# Mutating a nanobody against a Chloroflexota DUF1990 domain-containing protein

Target, the DUF1990 domain-containing protein from Chloroflexota: MNTESEQPDDATTQDANPQPATKQPRDAAYWARYTERMTVLNVPEGATNRNVEGRRALSPLQGFGKLWQKTYKVRLEGADVSPQEVIRIWKQDFPKFWGATTMGNRFYAPIGGLTPGEVVLINADTPGGGKMSTGIMVMYADDESFTFMTPQGHPFSGWVTFSAYEAGGATVAQAQVLIRPNDPLYEVAMPLGLGRSEDKIWLRTLEALSRHFGVDAPIEMKATVVDRKLQWSQARNIWHNVILRTVVYTMWAPTRRVRELVGRRIPRYRV

Starting nanobody (numbered sequentially, not by an antibody scheme): DVQLVESGGGLVQPGGSLRLSCAASESTFSINIYAWYRQGPGEQRELVAVIPPGNFAAYADSVKGRFTISRDNAKNMVYLLMSNLRPEDTAVYYCNRNFEEPWGQGTQVTVSS

In silico complex, binder last:
């Protein structure tokens, strides 16, 4: 059986009814090639790749919690900038605009920019001294939009799409998020602050972007619960929970060092 | 301001195929998320498939491997190819933009021998 992503370099079918095969729908250069597991080809200096390598990308329909659609918009009134220029700058300098950077997260952007298929590492320090590691995959990018998708274990399962378009004589920039909390712990965390933290990230992102273009405009936000049903069959996602795995890794670090030292000393130590 | 017109439904035998179409009247089609929902008799609407501006799609577990969502940005069309249909797939199917109103009339799919 083939998945909905049947070919390595094409995730779409656009065939006539009734047809079994996927046809070319758009220029393949705009989308990530199909892959079963994420691979980080070049780990940047200082980055940790613990919870991204070998993980599957998760769609918004495979998480545990309620499905949310959130849209954040800013109108760049008075800036003489095209939608294409906004998207080019956003992709090229994404970490500069990303609101989570102000909250202690590091987005390890590739030097060549955000291109389809790129797997990007995201790290954050924790109070316990361990480093939380997760990431995103660039699923789609053209001159009008780009989309990130999350890996197994990420707090959210789903997508965020960044786009720009002209409306009423001004360029509008937007971020559209379609996500659900990936496991039961993340679902419980939503009302305890996780949801507000996510909103803050995107509000700050659009504020930074508008400031870059010399615009001080309000950010319009709209949030909708698309599906209130909890998906208990996805509760097993907790086994890949990035926070839990980071805690376990941090707690076992002294033990791993002791076992490593003892192992080297006993069998191989000749002074 | 947005109109969504679904078509392509009908009566089909178990194991058969249908291709649903959705015509969207809007200027920003290429940057929007489109989805197919379905609603069986006496049931709530159920999200079936989602496609973002790119070609990467997501499916509910009940239809994964049997249904394929696609889009044609040049024609402002969204499609749902349904294969290996089962009686439980019988429903009114709705196309949706950005998970917001408006909803169209939908198109009826009936799977019966």
């Amino acid at each position: 059986m083939n998945t909905e992503s049947e070919q390595p370099d094409d995730a779409t079918t656009q065939d006539a009814n009734p047809q079994p095969a996927t046809k070319q729908p758009r220029d393949a250069a705009y989308w990530a090639r199909y892959t079963e597991r994420m691979t980080v080809l070049n780990v940047p200096e200082g980055a940790t790749n613990r919870n991204v390598e070998g993980r599957r990308a998760l769609s918004p329909l495979q998480g545990f919690g309620k499905l949310w659609q959130k849209t954040y918009k800013v109108r760049l009134e008075g800036a003489d900038v095209s939608p294409q220029e906004v998207i080019r700058i956003w992709k090229q300098d994404f970490p500069k605009f990303w609101g989570a950077t102000t909250m202690g997260n590091r987005f390890y952007a590739p030097i060549g920019g955000l291109t389809p298929g790129e797997v990007v590492l995201i790290n954050a320090d924790t109070p316990g001294g361990g480093k939380m590691s997760t990431g995103i995959m660039v699923m789609y990018a053209d001159d009008e939009s780009f989309t990130f998708m999350t890996p197994q274990g990420h707090p959210f399962s789903g997508w965020v799409t960044f786009s720009a378009y002209e409306a009423g004589g001004a360029t509008v920039a937007q971020a559209q998020v379609l996500i659900r909390p990936n496991d039961p712990l993340y679902e419980v965390a939503m009302p305890l602050g996780l949801g507000r933290s996510e909103d803050k990230i995107w509000l700050r992102t659009l504020e930074a972007l508008s400031r870059h273009f010399g615009v001080d405009a309000p950010i319009e936000m709209k949030a909708t619960v698309v599906d209130r049903k909890l998906q208990w069959s996805q509760a097993r996602n907790i086994w890949h929970n990035v926070i839990l795995r980071t805690v376990v890794y941090t707690m076992w670090a002294p033990t791993r060092r002791v076992r490593e030292l003892v192992g080297r000393r006993i069998p191989r130590y000749r002074v | 301001d947005v109109q969504l017109v679904e078509s392509g439904g009908g009566l089909v035998q178990p194991g058969g195929s249908l291709r649903l179409s959705c015509a969207a009247s809007e200027s920003t089609f290429s940057i929007n998320i489109y989805a197919w929902y379905r609603q069986g008799p006496g049931e709530q609407r159920e999200l079936v498939a989602v496609i973002p501006p790119g070609n990467f799609a997501a499916y509910a577990d009940s239809v994964k491997g049997r249904f394929t969502i696609s889009r044609d940005n040049a024609k402002n069309m969204v499609y749902l190819l349904m294969s290996n249909l089962r009686p439980e797939d019988t429903a009114v199917y709705y196309c949706n933009r950005n998970f917001e109103e408006p909803w169209g009339q939908g198109t009826q799919v009936t799977v019966s021998s």

All structures and binding effects described here came from computation, not from experiment.

## Round 1: I33L/G54L

With I33L in CDR1 and G54L in CDR2, the nanobody was predicted to bind worse than the starting design, which was kept. Binder I33 had only grazed target L178, and binder G54 had only grazed target Y140. The leucines made fuller contact, L33 with target W159 and L54 with target W31, while the nanobody moved and its D61 gained a hydrogen bond to target Q234. These added contacts did not explain the decline, and neither leucine was tested alone.

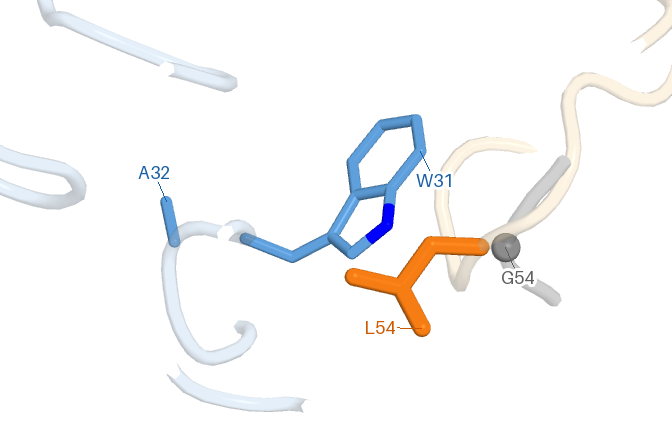
G54L near target W31 and A32, with the old binder laid onto the new pose, the old side chain in gray, the new one in orange and target residues in blue. Dashes in these pictures mark polar contacts in a single prediction; the text follows the consensus of the predictions, so the two can differ.

## Round 2: G54P/N55F

The CDR2 pair G54P/N55F was disfavored by the calculation, so the starting design stayed. Proline rested against target Y140, which glycine had merely brushed. Binder N55 had been in faint contact with target T12, R26 and W31, but phenylalanine found no lasting partner. The binder also shifted, taking its F56 off target M149. Proline restricts the backbone far more than glycine does, so the loop may have lost a useful shape.

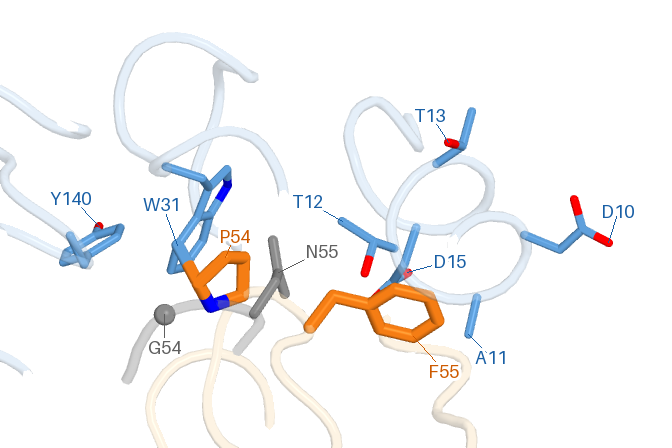
G54P and N55F, with target residues including T12, W31 and Y140.

## Round 3: A58M

A58M, in CDR2, was predicted to be severely damaging and was dropped. The alanine's methyl group had sat against target L61 and W159. With methionine there, the nanobody could not be placed on the target with confidence, so there were no reliable new contacts to read. A plausible inference is that this hydrophobic spot had no room for a long side chain.

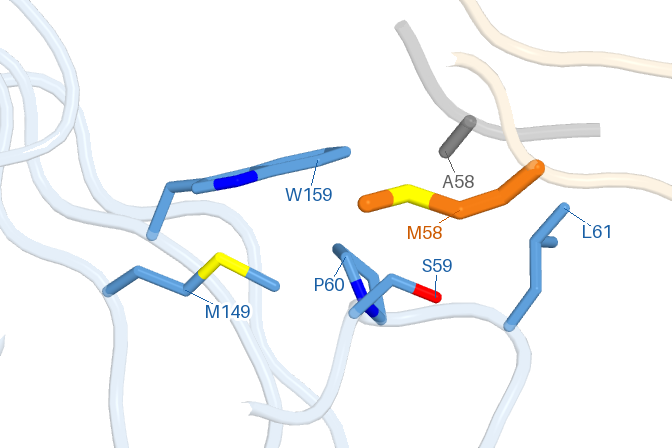
A58M beside target S59, P60, L61, M149 and W159.

## Round 4: I31A

The modelled interaction got stronger with I31A in CDR1, making this the best design so far. Isoleucine had leaned on target S163 and Y165. Alanine kept the Y165 contact, and its backbone formed a hydrogen bond with target Q174. As the nanobody resettled, its V50 reached target L178 and its framework L47 left target L61. Trimming the side chain probably let the backbone approach a polar partner.

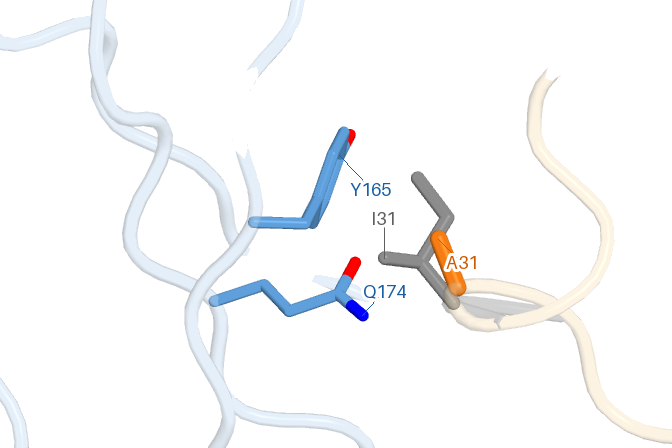
I31A with target Y165 and Q174, the old binder superimposed on the new pose.

## Round 5: P53R/G54F

Adding P53R/G54F to CDR2 of the I31A design weakened the modelled interaction, and neither mutation was kept. Binder P53 had fitted against target T161 and Q176, whereas arginine only skimmed target E144 and S145. Phenylalanine turned glycine's light contact with target Y140 into proper packing.

In the altered pose, binder L47 regained target L61 and binder D61 hydrogen-bonded to target Q234. However, binder A31 lost its bond to target Q174, and binder V50 came off target W159 and L178. Those losses may have outweighed the gains.

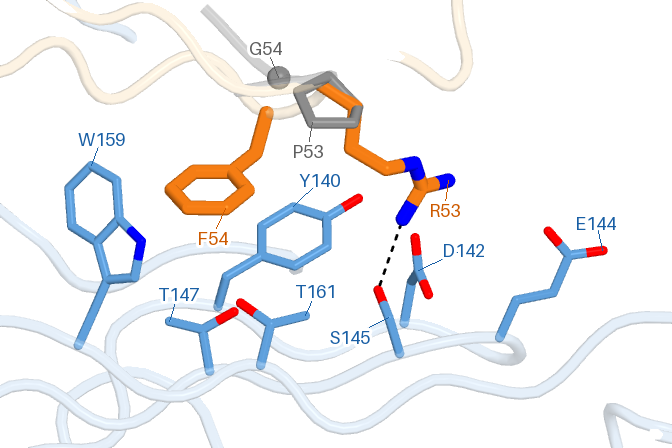
P53R and G54F near target Y140, E144, S145 and T161, with the old binder overlaid on the new pose.

## Round 6: A31T

A31T was predicted to bind far worse than the best design so far, so alanine stayed. This CDR1 position gave up both its contact with target Y165 and its backbone bond to target Q174, and threonine lay against target P25 instead. In the rearranged complex, target L61 touched binder L47 but no longer binder A58. Threonine and isoleucine both branch at the beta carbon and both fared worse than alanine, suggesting that bulk close to this backbone was unwelcome.

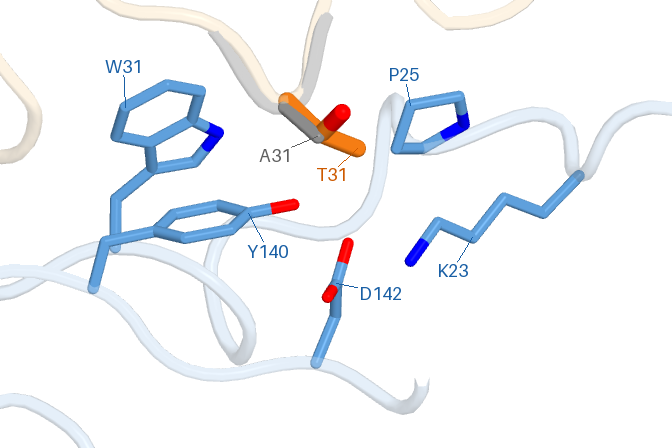
A31T with target K23, P25, W31, Y140 and D142, the old binder laid onto the new pose.

## Round 7: T28N/I33Q/N55G/F56L

The calculation favored T28N/I33Q/N55G/F56L, and all four joined I31A in the best design so far. In CDR1, N28 settled against target Y165, where threonine had lacked a stable contact. Binder I33 had rested on target Q69 and Q176, while glutamine hydrogen-bonded to target Q69 and W159. An amide can both donate and accept hydrogen bonds, which suits such a partly polar patch.

In CDR2, N55G traded packing against target W31 and Y140 for slight contact with target R26 and W31. Binder L56 kept phenylalanine's target partners, M139, M149 and W159, and added W31. The nanobody also moved, and its N98 gained a backbone hydrogen bond with target Q69 and a hydrogen bond with target Q176. The new polar network may have helped, but no single mutation could be credited.

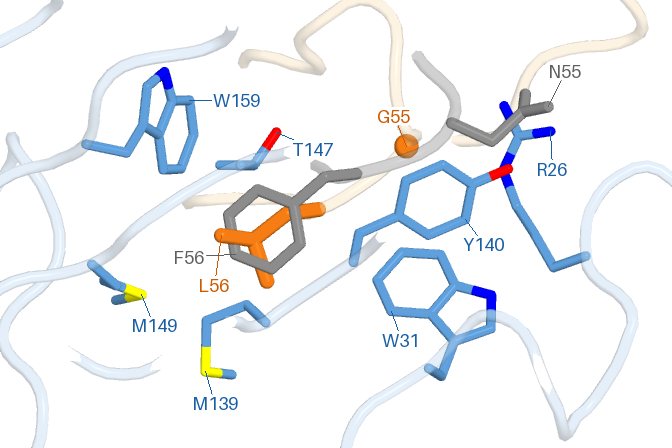
N55G and F56L among target R26, W31, M139, Y140, M149 and W159.

## Round 8: L56G/E101D

L56G in CDR2 together with E101D in CDR3 was predicted to be advantageous, and both were carried forward. Leucine's packing against target W31, M139, M149 and W159 gave way to glancing contact with target W31, M139 and Y140. Binder position 101 had no consistent partner before or after. With a change in pose, binder Q33 picked up target L178, while binder N98 lost its bond to target Q176.

The contacts did not readily explain the gain. Glycine may have let CDR2 settle more comfortably, though an indirect effect of D101 could not be excluded.

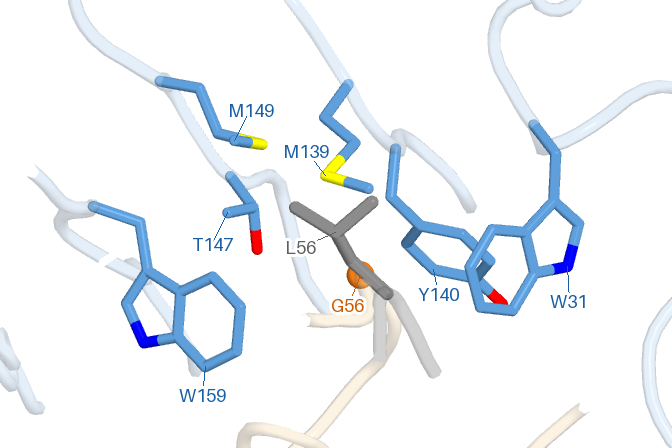
L56G facing target W31, M139, Y140, T147, M149 and W159.

## Round 9: Q33R/P52L

The modelled interaction got much weaker with Q33R in CDR1 and P52L in CDR2, and the pair was discarded. Arginine kept the hydrogen bond to target Q69 and engaged target Q176, but lost glutamine's contacts with target W159 and L178. Binder P52 had lain against target W159 and T161, while leucine met target M139, T147 and W159.

The binder's framework gained contacts, R71 with target P25 and D72 and N73 with target Q24. Meanwhile binder A31 parted from target Y165 and Q174, and binder P53 from target T161. One or both larger side chains may have levered the loops away from the target's strands.

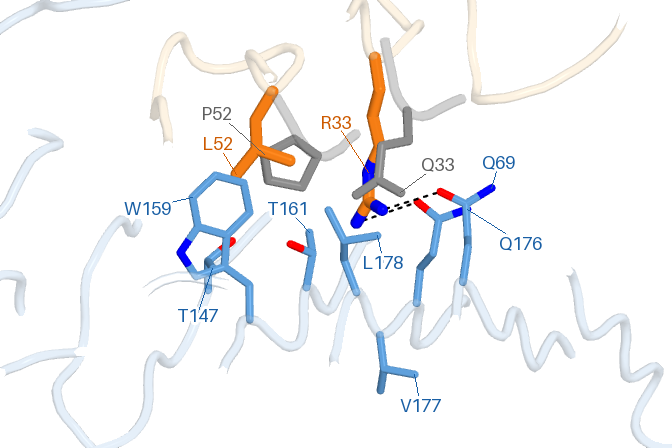
Q33R and P52L with target Q69, T147, W159, T161, Q176 and L178.

## Round 10: I51T/A57E

The CDR2 double mutant I51T/A57E was predicted to bind better and became the best design so far. Binder position 51 stayed marginal, brushing target W159 before and both W31 and W159 after. Binder A57 had also been peripheral, but glutamate formed a salt bridge with target R26 and lay against target W31.

Elsewhere, binder P52 reached target M139, the backbone of binder G54 hydrogen-bonded to target Y140, and binder S70 met target R26, although binder A58 lost target L61. The charge pair was the likeliest explanation, but A57E was never tested alone.

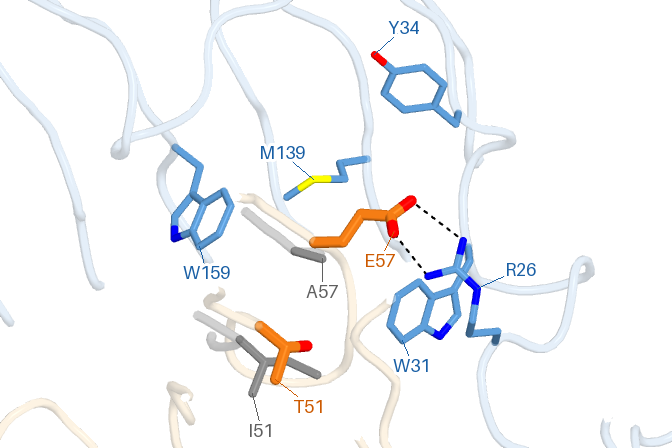
I51T and A57E near target R26, W31, Y34, M139 and W159.

## Round 11: P53G

P53G, in CDR2, was predicted to be tolerated, with binding about unchanged, so the best design so far kept its proline. That ring had rested on target T161, whereas glycine held no persistent contact. The binder repositioned, gaining a backbone hydrogen bond from its G55 to target T147 and returning its A58 to target L61.

It also lost the links from its P52, G54 and E57 to target M139, Y140 and R26, respectively, and its R71 came close to the like charge of target R26. The contacts alone did not show why these changes balanced out.

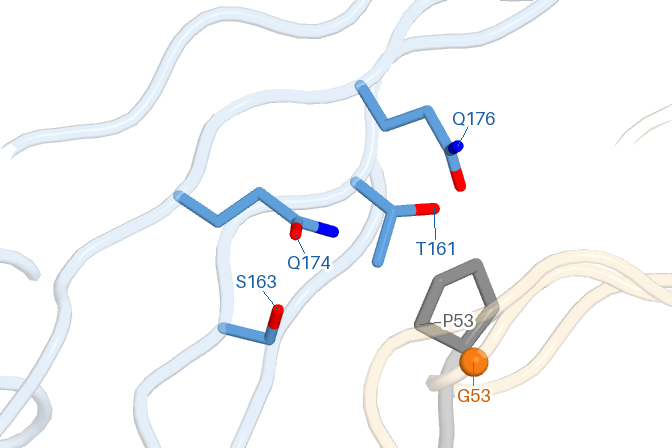
P53G beside target T161, S163, Q174 and Q176.

## Round 12: V50M

The calculation strongly disfavored V50M in CDR2, and valine was retained. Both side chains touched the same hydrophobic target residues, L61, W159 and L178, so the contacts offered no explanation. Compact valine may simply have fitted this space better than the longer, more flexible methionine.

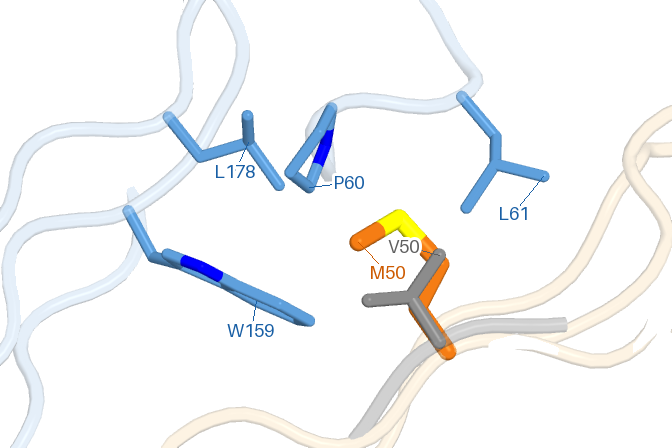
V50M among target P60, L61, W159 and L178.

## Round 13: G56R/N98D

Combining G56R in CDR2 with N98D in CDR3 was predicted to be highly damaging, and both were left behind. Arginine pressed against target W31 and M139, which glycine had hardly reached, and aspartate preserved asparagine's backbone bond with target Q69.

The displaced binder gained backbone hydrogen bonds from its P53 to target R26 and its G54 to target T147, and its A58 touched target L61. But binder N28 and A31 both left target Y165, and A31 lost its bond to target Q174. Bulk at binder position 56 may have pulled CDR1 out of place, though either new charge could also have contributed.

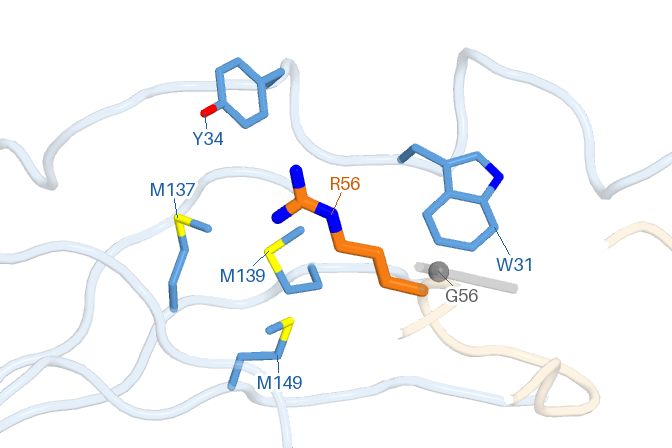
G56R with target W31, Y34, M137, M139 and M149.

## Round 14: N98G

With N98G in CDR3, the nanobody was predicted to bind worse, so asparagine stayed. The backbone bond with target Q69 survived. Binder A58 regained target L61 and binder D61 hydrogen-bonded to target Q234, while binder S70 lost target R26. These changes gave no clear cause, although glycine may have left CDR3 too flexible.

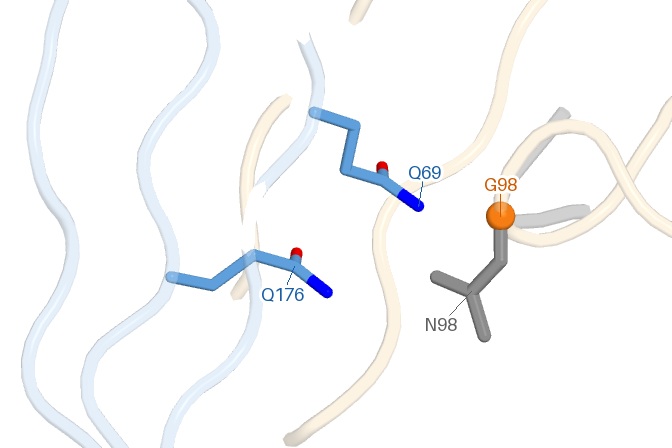
N98G next to target Q69 and Q176.

## The final design and what this target wants

The best design overall came from round 10. It carried T28N/I31A/I33Q/I51T/N55G/F56G/A57E/E101D and was predicted to bind far better than the starting nanobody, with a confidently modelled interface.

Final sequence: DVQLVESGGGLVQPGGSLRLSCAASESNFSANQYAWYRQGPGEQRELVAVTPPGGGEAYADSVKGRFTISRDNAKNMVYLLMSNLRPEDTAVYYCNRNFEDPWGQGTQVTVSS

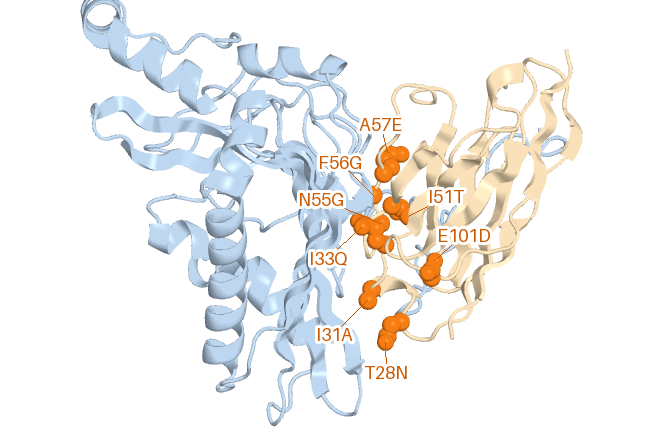
The whole final complex, with the target in pale blue, the binder in pale orange and side chains that differ from the start as orange spheres.

In CDR1, the predictions favored a small residue at binder position 31, next to target Y165 and with its backbone bonded to target Q174. Alanine there was the only improvement isolated by a single mutation. The favored design surrounded it with polar side chains: N28 on target Y165, S30 bonded to target E144, and Q33 bonded to target Q69 and W159.

Around target L61, W159 and L178, the calculation preferred compact hydrophobic residues, valine at binder position 50 and alanine at 58. Between them it favored a loop with P52, glycines at 54 to 56 and an acidic residue at 57 facing target R26, although that evidence came from combined mutations. Binder position 53 accepted proline or glycine.

In CDR3, asparagine was preferred over glycine at 98. Binder F99 lay against target Q69, L178 and V226, and binder E100 paired with target K222, but neither was varied. Nor were the framework residues that met target P25, R26, L61 and Q62.

The predictions argued most directly against methionine at binder positions 50 and 58 and beta-branched residues at 31. They also disfavored every combination that replaced G54 or introduced an arginine. Overall, they favored small side chains and well-placed polar groups over added bulk, even when that bulk made new contacts.